Target, the archaeal divalent-cation tolerance protein CutA: MASIILSTVSKMEDAERIAEILVTERLAACVNIIGPISSVYRWKDKIEKRTELTLLIKTSRERSKSAMYRLTEIHPYEVPEAISLDTSDGSSKYLKWIEDSTVVR

Starting nanobody (VHH), numbered sequentially along the chain: QVKLQESGGGLVQPGESLTLSCAVSVRNFAKWDMGWYRQAPGKQREMVASIYVGDYTKYLDSVKGRFTVSRDNTKNTVKLQMNSLKPEDTAIYYCNAIKKARPGEYEYWGQGTQVTVSS

Predicted starting complex, target first:
Amino acid sequence: MASIILSTVSKMEDAERIAEILVTERLAACVNIIGPISSVYRWKDKIEKRTELTLLIKTSRERSKSAMYRLTEIHPYEVPEAISLDTSDGSSKYLKWIEDSTVVR
Amino acid sequence: QVKLQESGGGLVQPGESLTLSCAVSVRNFAKWDMGWYRQAPGKQREMVASIYVGDYTKYLDSVKGRFTVSRDNTKNTVKLQMNSLKPEDTAIYYCNAIKKARPGEYEYWGQGTQVTVSS
Repeated sequence: MASIILSTVSKMEDAERIAEILVTERLAACVNIIGPISSVYRWKDKIEKRTELTLLIKTSRERSKSAMYRLTEIHPYEVPEAISLDTSDGSSKYLKWIEDSTVVR
Repeated sequence: QVKLQESGGGLVQPGESLTLSCAVSVRNFAKWDMGWYRQAPGKQREMVASIYVGDYTKYLDSVKGRFTVSRDNTKNTVKLQMNSLKPEDTAIYYCNAIKKARPGEYEYWGQGTQVTVSS
């Protein structure tokens, strides 16, 4: 089975760097970079609206904790978003590909 | 207050080496992107080497294999090792520091150090 990790960055260069590192190190099978998005949040009692990018990180359940830890190490924010969602189902060939791509070396 | 202090520039002959250093007075240095830029007279400032959070590096194509950027998180320093220097490398070299924070980012520049490679 697979996990999807959600994260957010402000710049395409960070999104691409994070994606390349996670895939190269076999911590993710694929990283989708989605955006631009509008983020609305409270910061120091003000409502902020910013343009950001979402990372959709596809990994195995076995590698999910390691991927989240690595993500926090390489993420530019001091308190980065790293939220994991376990998949309930998926096509067999796709799930197999995720597992094969995230095999511990 | 953020201070960036470059050192190590000078006059050298072609083929020689120099090491540039930048002392950076910031909190949580490991979460800053650091870089070296250069500007020759009449030219636009260009990125030479960058070192990102997690020690991922990028280089200008013309310096790949000759220049190496590194950082020492215990001394809050960024270094540029410049080998096989060419007259085309003559420029003012600037240290650059970027902190990406929510909701924005902060960018700082050093004052620059001259590197001259005689022709």

All structures and outcomes here are computed predictions, and none has been checked by experiment.

## Variant 1: D33I+R102I

With D33I+R102I, predicted binding drops sharply against the starting design, which remains the reference. In CDR1, D33 sits near the like-charged target residues E13 and D14. In CDR3, R102 lies against target Y41 and Y77 and forms a salt bridge with target E52. The variant cannot be placed reliably on CutA. Losing the arginine may outweigh any relief of repulsion, but the two effects cannot be separated.

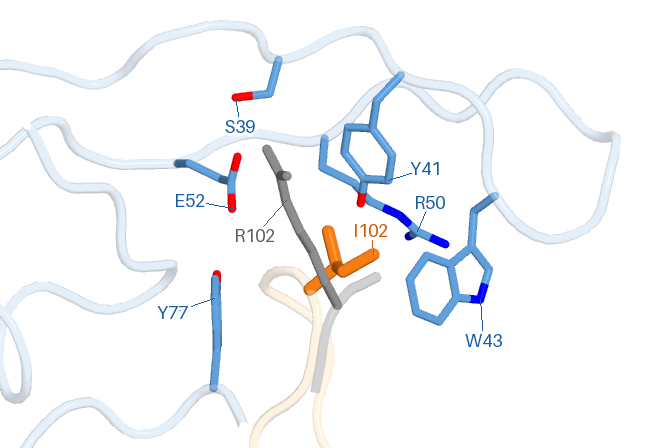
R102I laid onto the reference pose near target Y41, E52 and Y77, with the old side chain gray, the new one orange and target residues blue. Only one of the repeated predictions is pictured each time, with dashes for its possible hydrogen bonds; a bond that most other predictions lack is treated as absent in the text.

## Variant 2: V53I+Y56W

In our computational screen, V53I+Y56W is predicted to strengthen binding. In CDR2, I53 keeps valine's backbone hydrogen bond to target R17 and its contact with target I74, and also reaches target P76. W56, like the tyrosine, rests on target R17 and hydrogen-bonds to target E20. Binder K99 gains a hydrogen bond to the target P76 backbone. The larger side chains probably cover more surface, though neither can be credited alone. Both edits enter the reference.

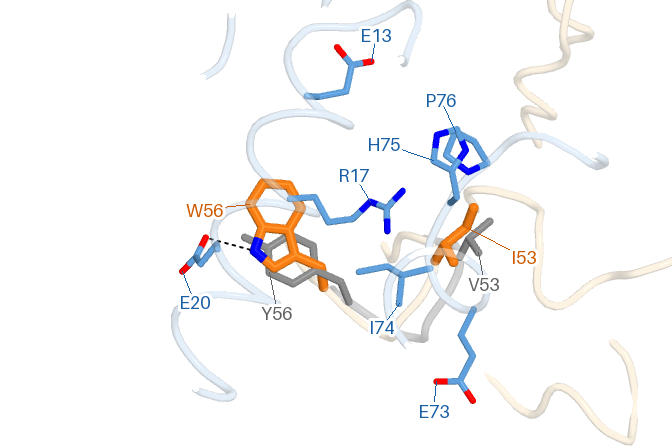
V53I+Y56W beside target R17, E20, I74 and P76.

## Variant 3: I53Y+R102Y

If tested, I53Y+R102Y is expected to come out far behind the reference, which stands. No reliable binding geometry emerges. Tyrosine may be too bulky for the spot I53 fills beside target I74 and P76, and at binder position 102 it has no positive charge to pair with target E52. Either edit could be responsible.

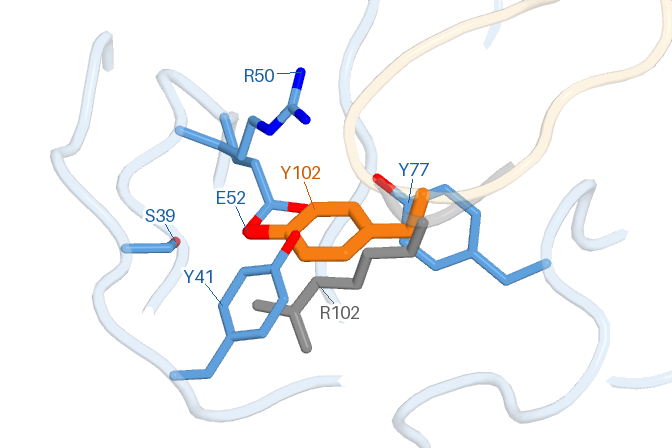
R102Y laid onto the reference pose near target Y41, E52 and Y77.

## Variant 4: I53T

What I53T does to predicted binding is weaken it, so I53 stays. Threonine keeps the backbone hydrogen bond to target R17 and the contact with target I74 but falls short of target P76. CDR3 gains some packing, while the hydrogen bonds from binder W56 to target E20 and binder K99 to target P76 disappear. A shorter, more polar side chain seems a poorer match for this nonpolar patch.

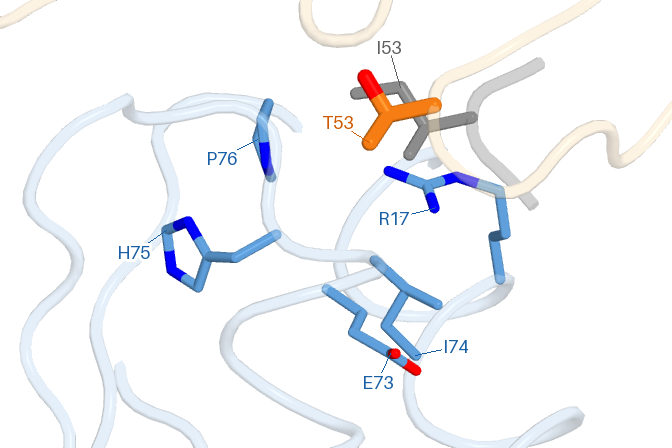
I53T beside target R17, I74 and P76.

## Variant 5: R102E

The binder with R102E is predicted to underperform the reference, and the edit is dropped. Glutamate still lies against target Y41 and Y77 and even hydrogen-bonds to the former. However, it puts a negative charge beside target E52, where arginine makes a salt bridge, and binder P103 loses contact with target R50. Turning attraction into repulsion is the likely cost.

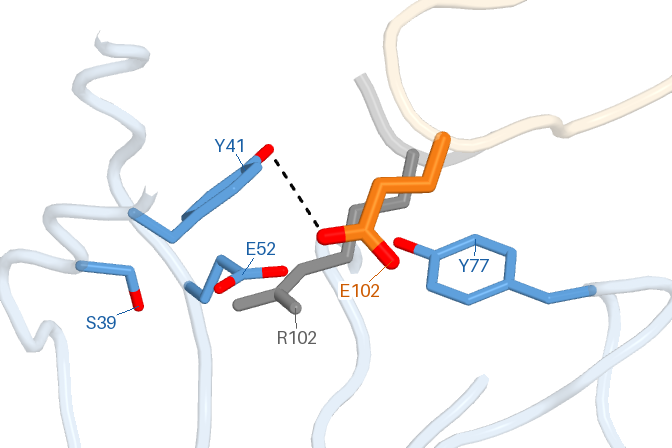
R102E among target Y41, E52 and Y77.

## Variant 6: I53L+G104P

I53L+G104P in the binder greatly weakens modelled binding, and neither edit is kept. In the reference, I53 sits against target I74 and P76, while G104 only grazes target R50. The variant has no dependable placement to compare. Leucine branches differently from isoleucine and may fit less well, or proline may force CDR3 out of shape.

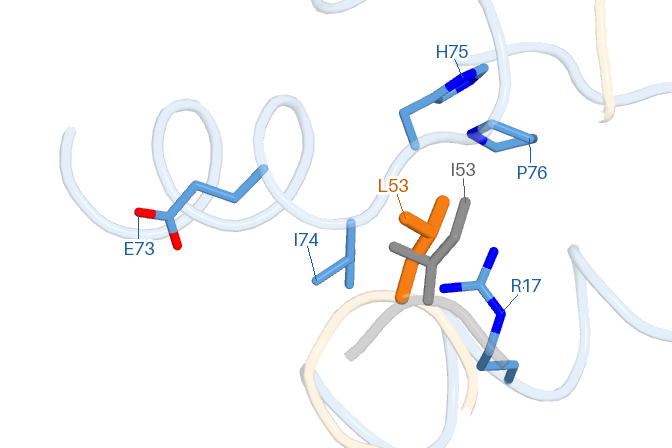
I53L near target R17, I74 and P76.

## Variant 7: K31R+G104A

With K31R+G104A, binding rises according to the model, and the pair is carried forward. K31 hydrogen-bonds to the target backbone at T72 and H75, whereas R31 does so at E73 and H75. Arginine's broad guanidinium group may suit these carbonyl oxygens better. A104 has no lasting target contact but could stiffen CDR3. Binder K99 loses its hydrogen bond to target P76, and binder P103 its packing on target R50, so the contacts do not clearly explain the gain or assign it to either edit.

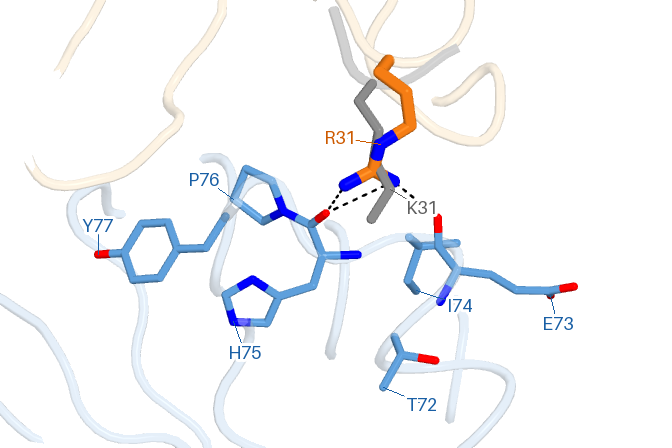
K31R beside the target stretch from T72 to Y77.

## Variant 8: Y52A+P103A

The screen predicts weaker binding for Y52A+P103A, so the reference is unchanged. The Y52 ring lies against target E13 and R17, while alanine only brushes the latter. P103 rests on target Y41, W43 and E48, and A103 trades this for a backbone hydrogen bond to target R50. Lost packing probably explains the decline, but each edit's share is unknown.

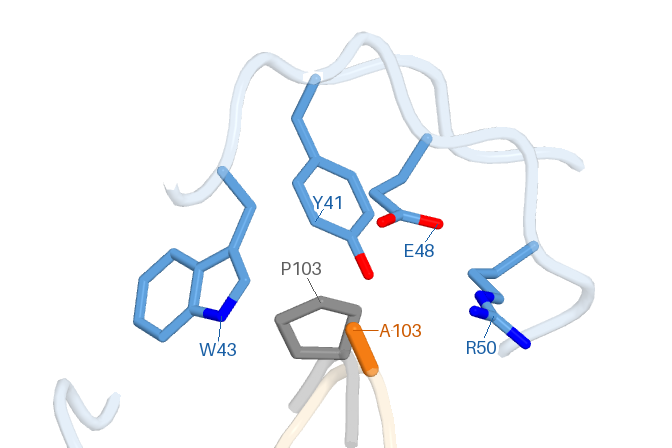
P103A near target Y41, W43, E48 and R50.

## Variant 9: G54A

G54A is expected to come out ahead of the reference if tested, and it is adopted. Glycine has no lasting target contact, whereas the new methyl group lightly touches target I21 and I74. Elsewhere, binder I53 gains packing on target R17, binder K58 a salt bridge with target E16, and binder K100 contact with target P76. Alanine may fill a small gap and steady CDR2, helping other residues settle.

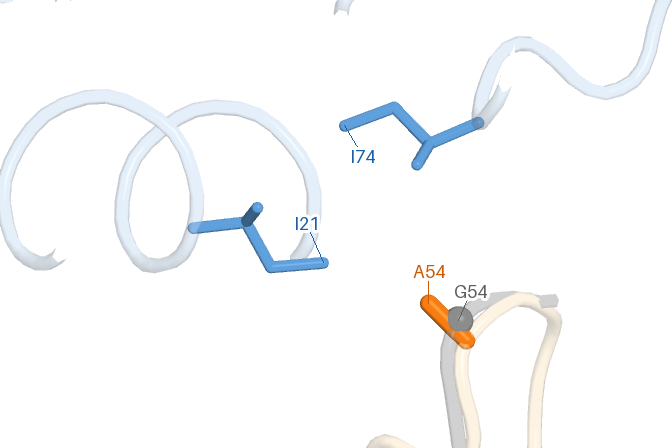
G54A beside target I21 and I74.

## Variant 10: A54T

The predicted effect of A54T is to weaken binding greatly, so alanine stays. Threonine presses more fully on target I74. However, binder I53 loses its backbone hydrogen bond to target R17 and its contact with target P76, and binder W56 comes off target E16. The branched side chain appears to push CDR2 out of position, making one local contact at its neighbours' expense.

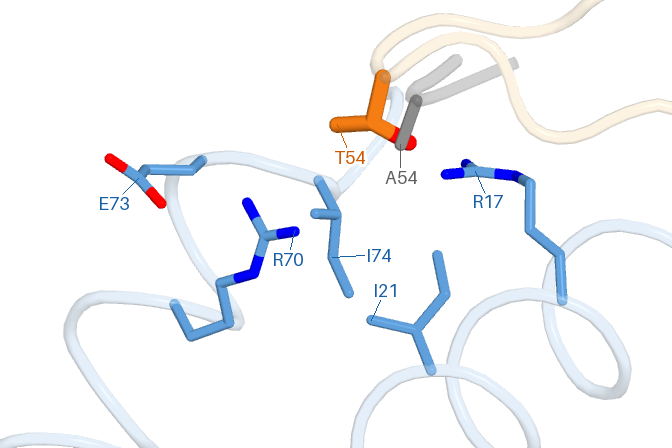
A54T among target R17, I21 and I74.

## Variant 11: R102G

The binder with R102G is predicted to fall far short of the reference, which keeps R102. Glycine only skims target Y77 and E78, giving up both the salt bridge to target E52 and the packing on the target tyrosines. Binder P103 gains some contacts, but binder I53 and K100 lose others. Glutamate, which retains the tyrosine packing, costs less against its own reference, suggesting that arginine's bulk matters as well as its charge.

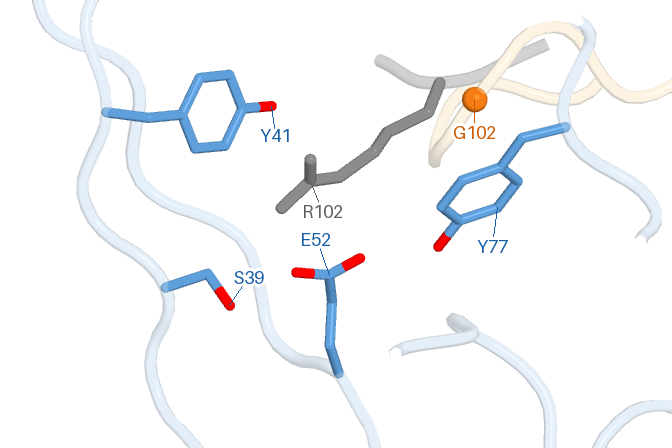
R102G near target Y41, E52 and Y77.

## Variant 12: R31M+K99S

R31M+K99S in the binder sharply reduces computed binding and is set aside. The model finds no convincing arrangement for the complex. Methionine's side chain cannot donate the hydrogen bonds R31 makes to the target backbone at E73 and H75, while K99 has no lasting target contact in the reference. That makes R31M the likelier cause, although it is not isolated.

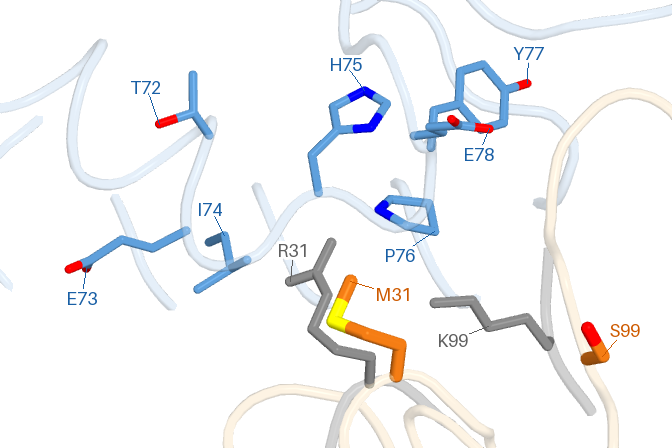
R31M+K99S along the target stretch from T72 to E78.

## Variant 13: A54L

With A54L, binding drops steeply in the model, and A54 is retained. Alanine just reaches target I21 and I74, while the leucine variant cannot be positioned with confidence. Polar threonine and nonpolar leucine both fare badly here, so the limit is probably size, with room for little more than a methyl group.

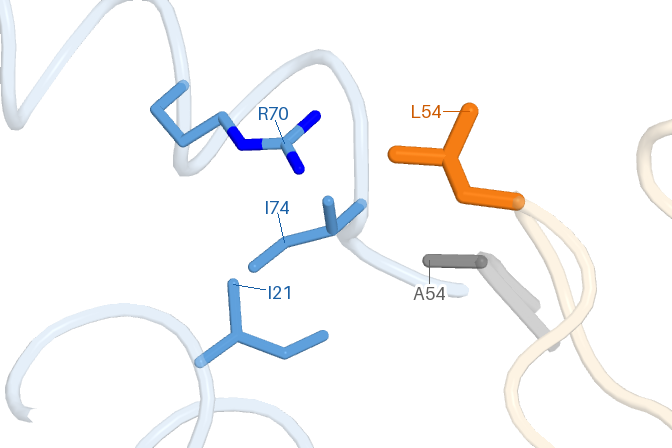
A54L beside target I21, R70 and I74.

## Variant 14: A101F+A104G

In the screen, A101F+A104G is predicted to leave binding about unchanged, and the reference stands. A101 sits against target E78, whereas phenylalanine only grazes target Y77. Binder position 104 has no lasting contact either way. Binder P103 regains packing on target R50, while binder E105 loses its salt bridge with target K11. These shifts may offset each other, and the added ring seems to find no pocket.

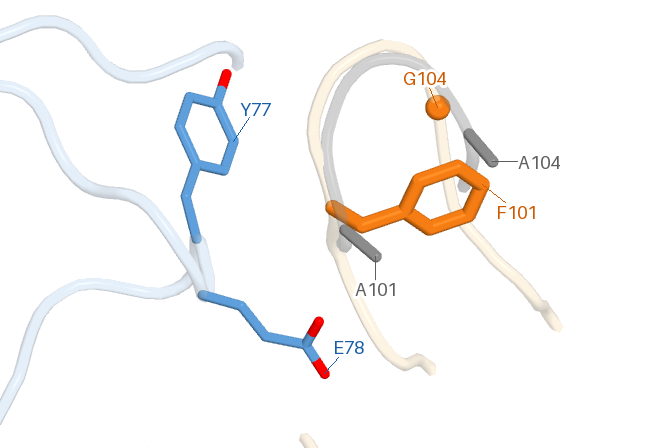
A101F+A104G with target Y77 and E78.

## Variant 15: P103A+A104G

If tested, P103A+A104G is expected to come out roughly level with the reference, and it is not adopted. A103 keeps proline's contact with target E48 but loses target Y41 and W43. Its neighbours appear to compensate: the backbones of binder A101 and R102 hydrogen-bond to target R50 and Y41, respectively, and R102 reaches target W43. This hints that Y52A drives the loss in variant 8, though the backgrounds differ.

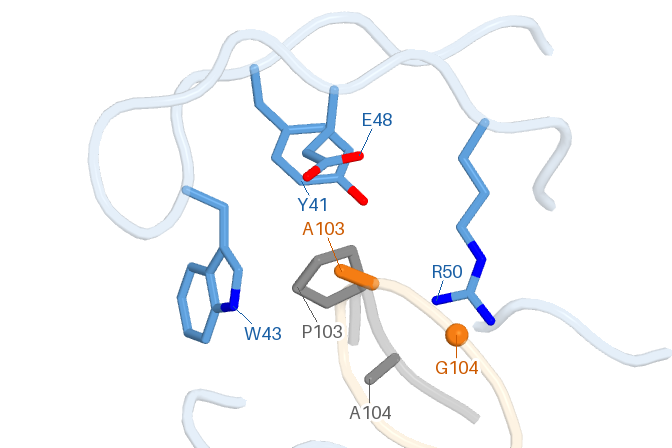
P103A+A104G near target Y41, W43, E48 and R50.

## Variant 16: K99I+K100Y

What K99I+K100Y does to modelled binding is weaken it, so both lysines stay. Binder position 99 has no lasting target contact before or after. K100 lies along target K11, D14 and P76, forming a salt bridge with the aspartate, whereas tyrosine rests on target S10 and Y77. Binder D33 gains a salt bridge with target K11, but binder I53 loses its hydrogen bond to target R17 and its contact with target P76. Losing K100 is the more plausible cause, though it is not tried alone.

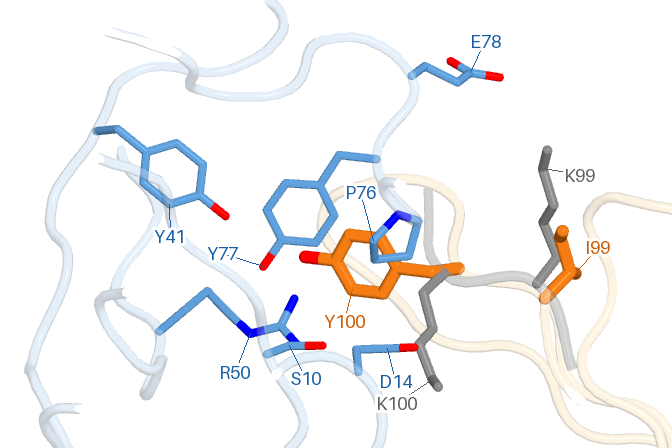
K99I+K100Y near target S10, D14, P76 and Y77.

## Variant 17: D33N+R102F

The binder with D33N+R102F is predicted to trail the reference by a wide margin and is discarded. It has no trustworthy bound structure. Asparagine removes a negative charge near target D14, while phenylalanine might lie against target Y41 and Y77 but cannot form a salt bridge with target E52. The single edits at binder position 102 point to the lost arginine, leaving the effect of D33N unknown.

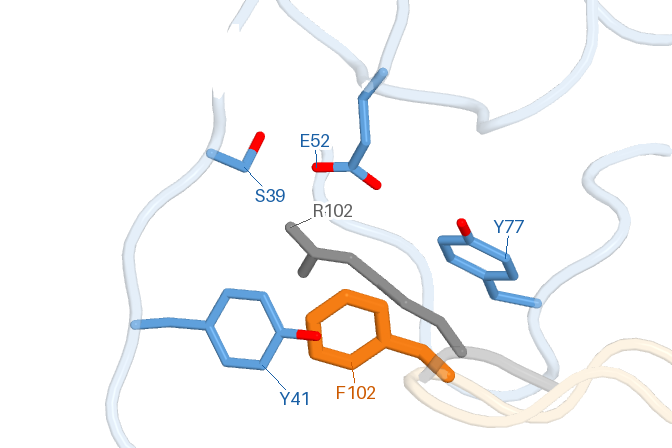
R102F among target Y41, E52 and Y77.

## Variant 18: I53S

I53S in the binder greatly weakens predicted binding, and the reference keeps isoleucine. I53 nestles against target R17, I74 and P76, but with serine the binder has no reliable position. Serine is smaller and more polar than threonine and costs more, which suggests that this site depends on nonpolar bulk.

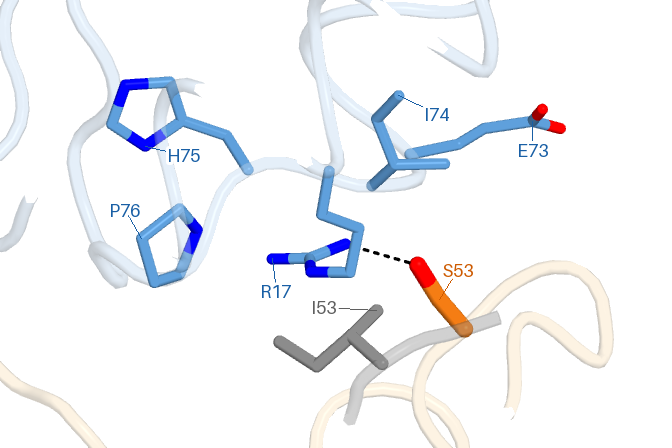
I53S beside target R17, I74 and P76.

## The final design and what CutA favors

The best design carries K31R+V53I+G54A+Y56W+G104A: QVKLQESGGGLVQPGESLTLSCAVSVRNFARWDMGWYRQAPGKQREMVASIYIADWTKYLDSVKGRFTVSRDNTKNTVKLQMNSLKPEDTAIYYCNAIKKARPAEYEYWGQGTQVTVSS

This is variant 9. It is predicted to bind far better than the starting design, with moderate confidence in the modelled interface.

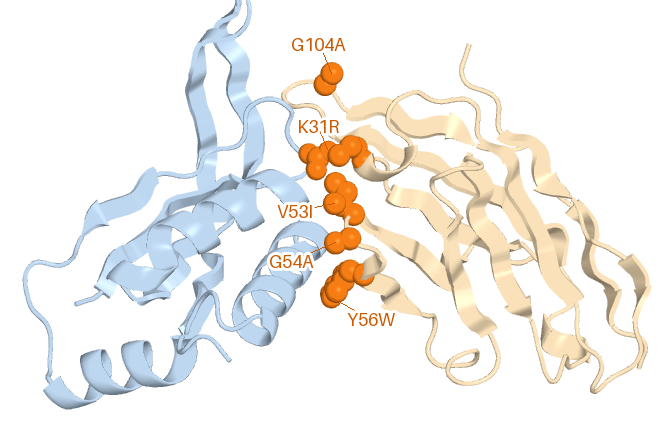
The whole final complex, with the target pale blue, the binder pale orange and side chains that differ from the start as orange spheres.

In CDR2, the predictions favor closely fitted nonpolar side chains. Binder position 53 does best with isoleucine against target R17, I74 and P76, and position 54 with alanine beside target I21 and I74. Binder Y52 and W56 lay aromatic rings on the target helix around R17, and nearby binder K58 pairs with target E16.

In the other loops, the predictions favor long, positively charged side chains. The clearest case is binder R102, which combines packing on target Y41 and Y77 with a salt bridge to target E52. Binder K100 pairs with target D14, and binder R31 donates hydrogen bonds to the target backbone at E73 and H75. Support for R31, Y52, W56 and K100 comes only from paired edits. Binder positions 101, 103 and 104 tolerate some changes.

The predictions argue against small polar residues at binder position 53, side chains larger than alanine at 54, and replacing R102. Leucine or tyrosine at 53 and proline at 104 are suspect, but appear only in pairs. Removing the charge of binder D33 remains an open question, because both variants that do so also lose R102.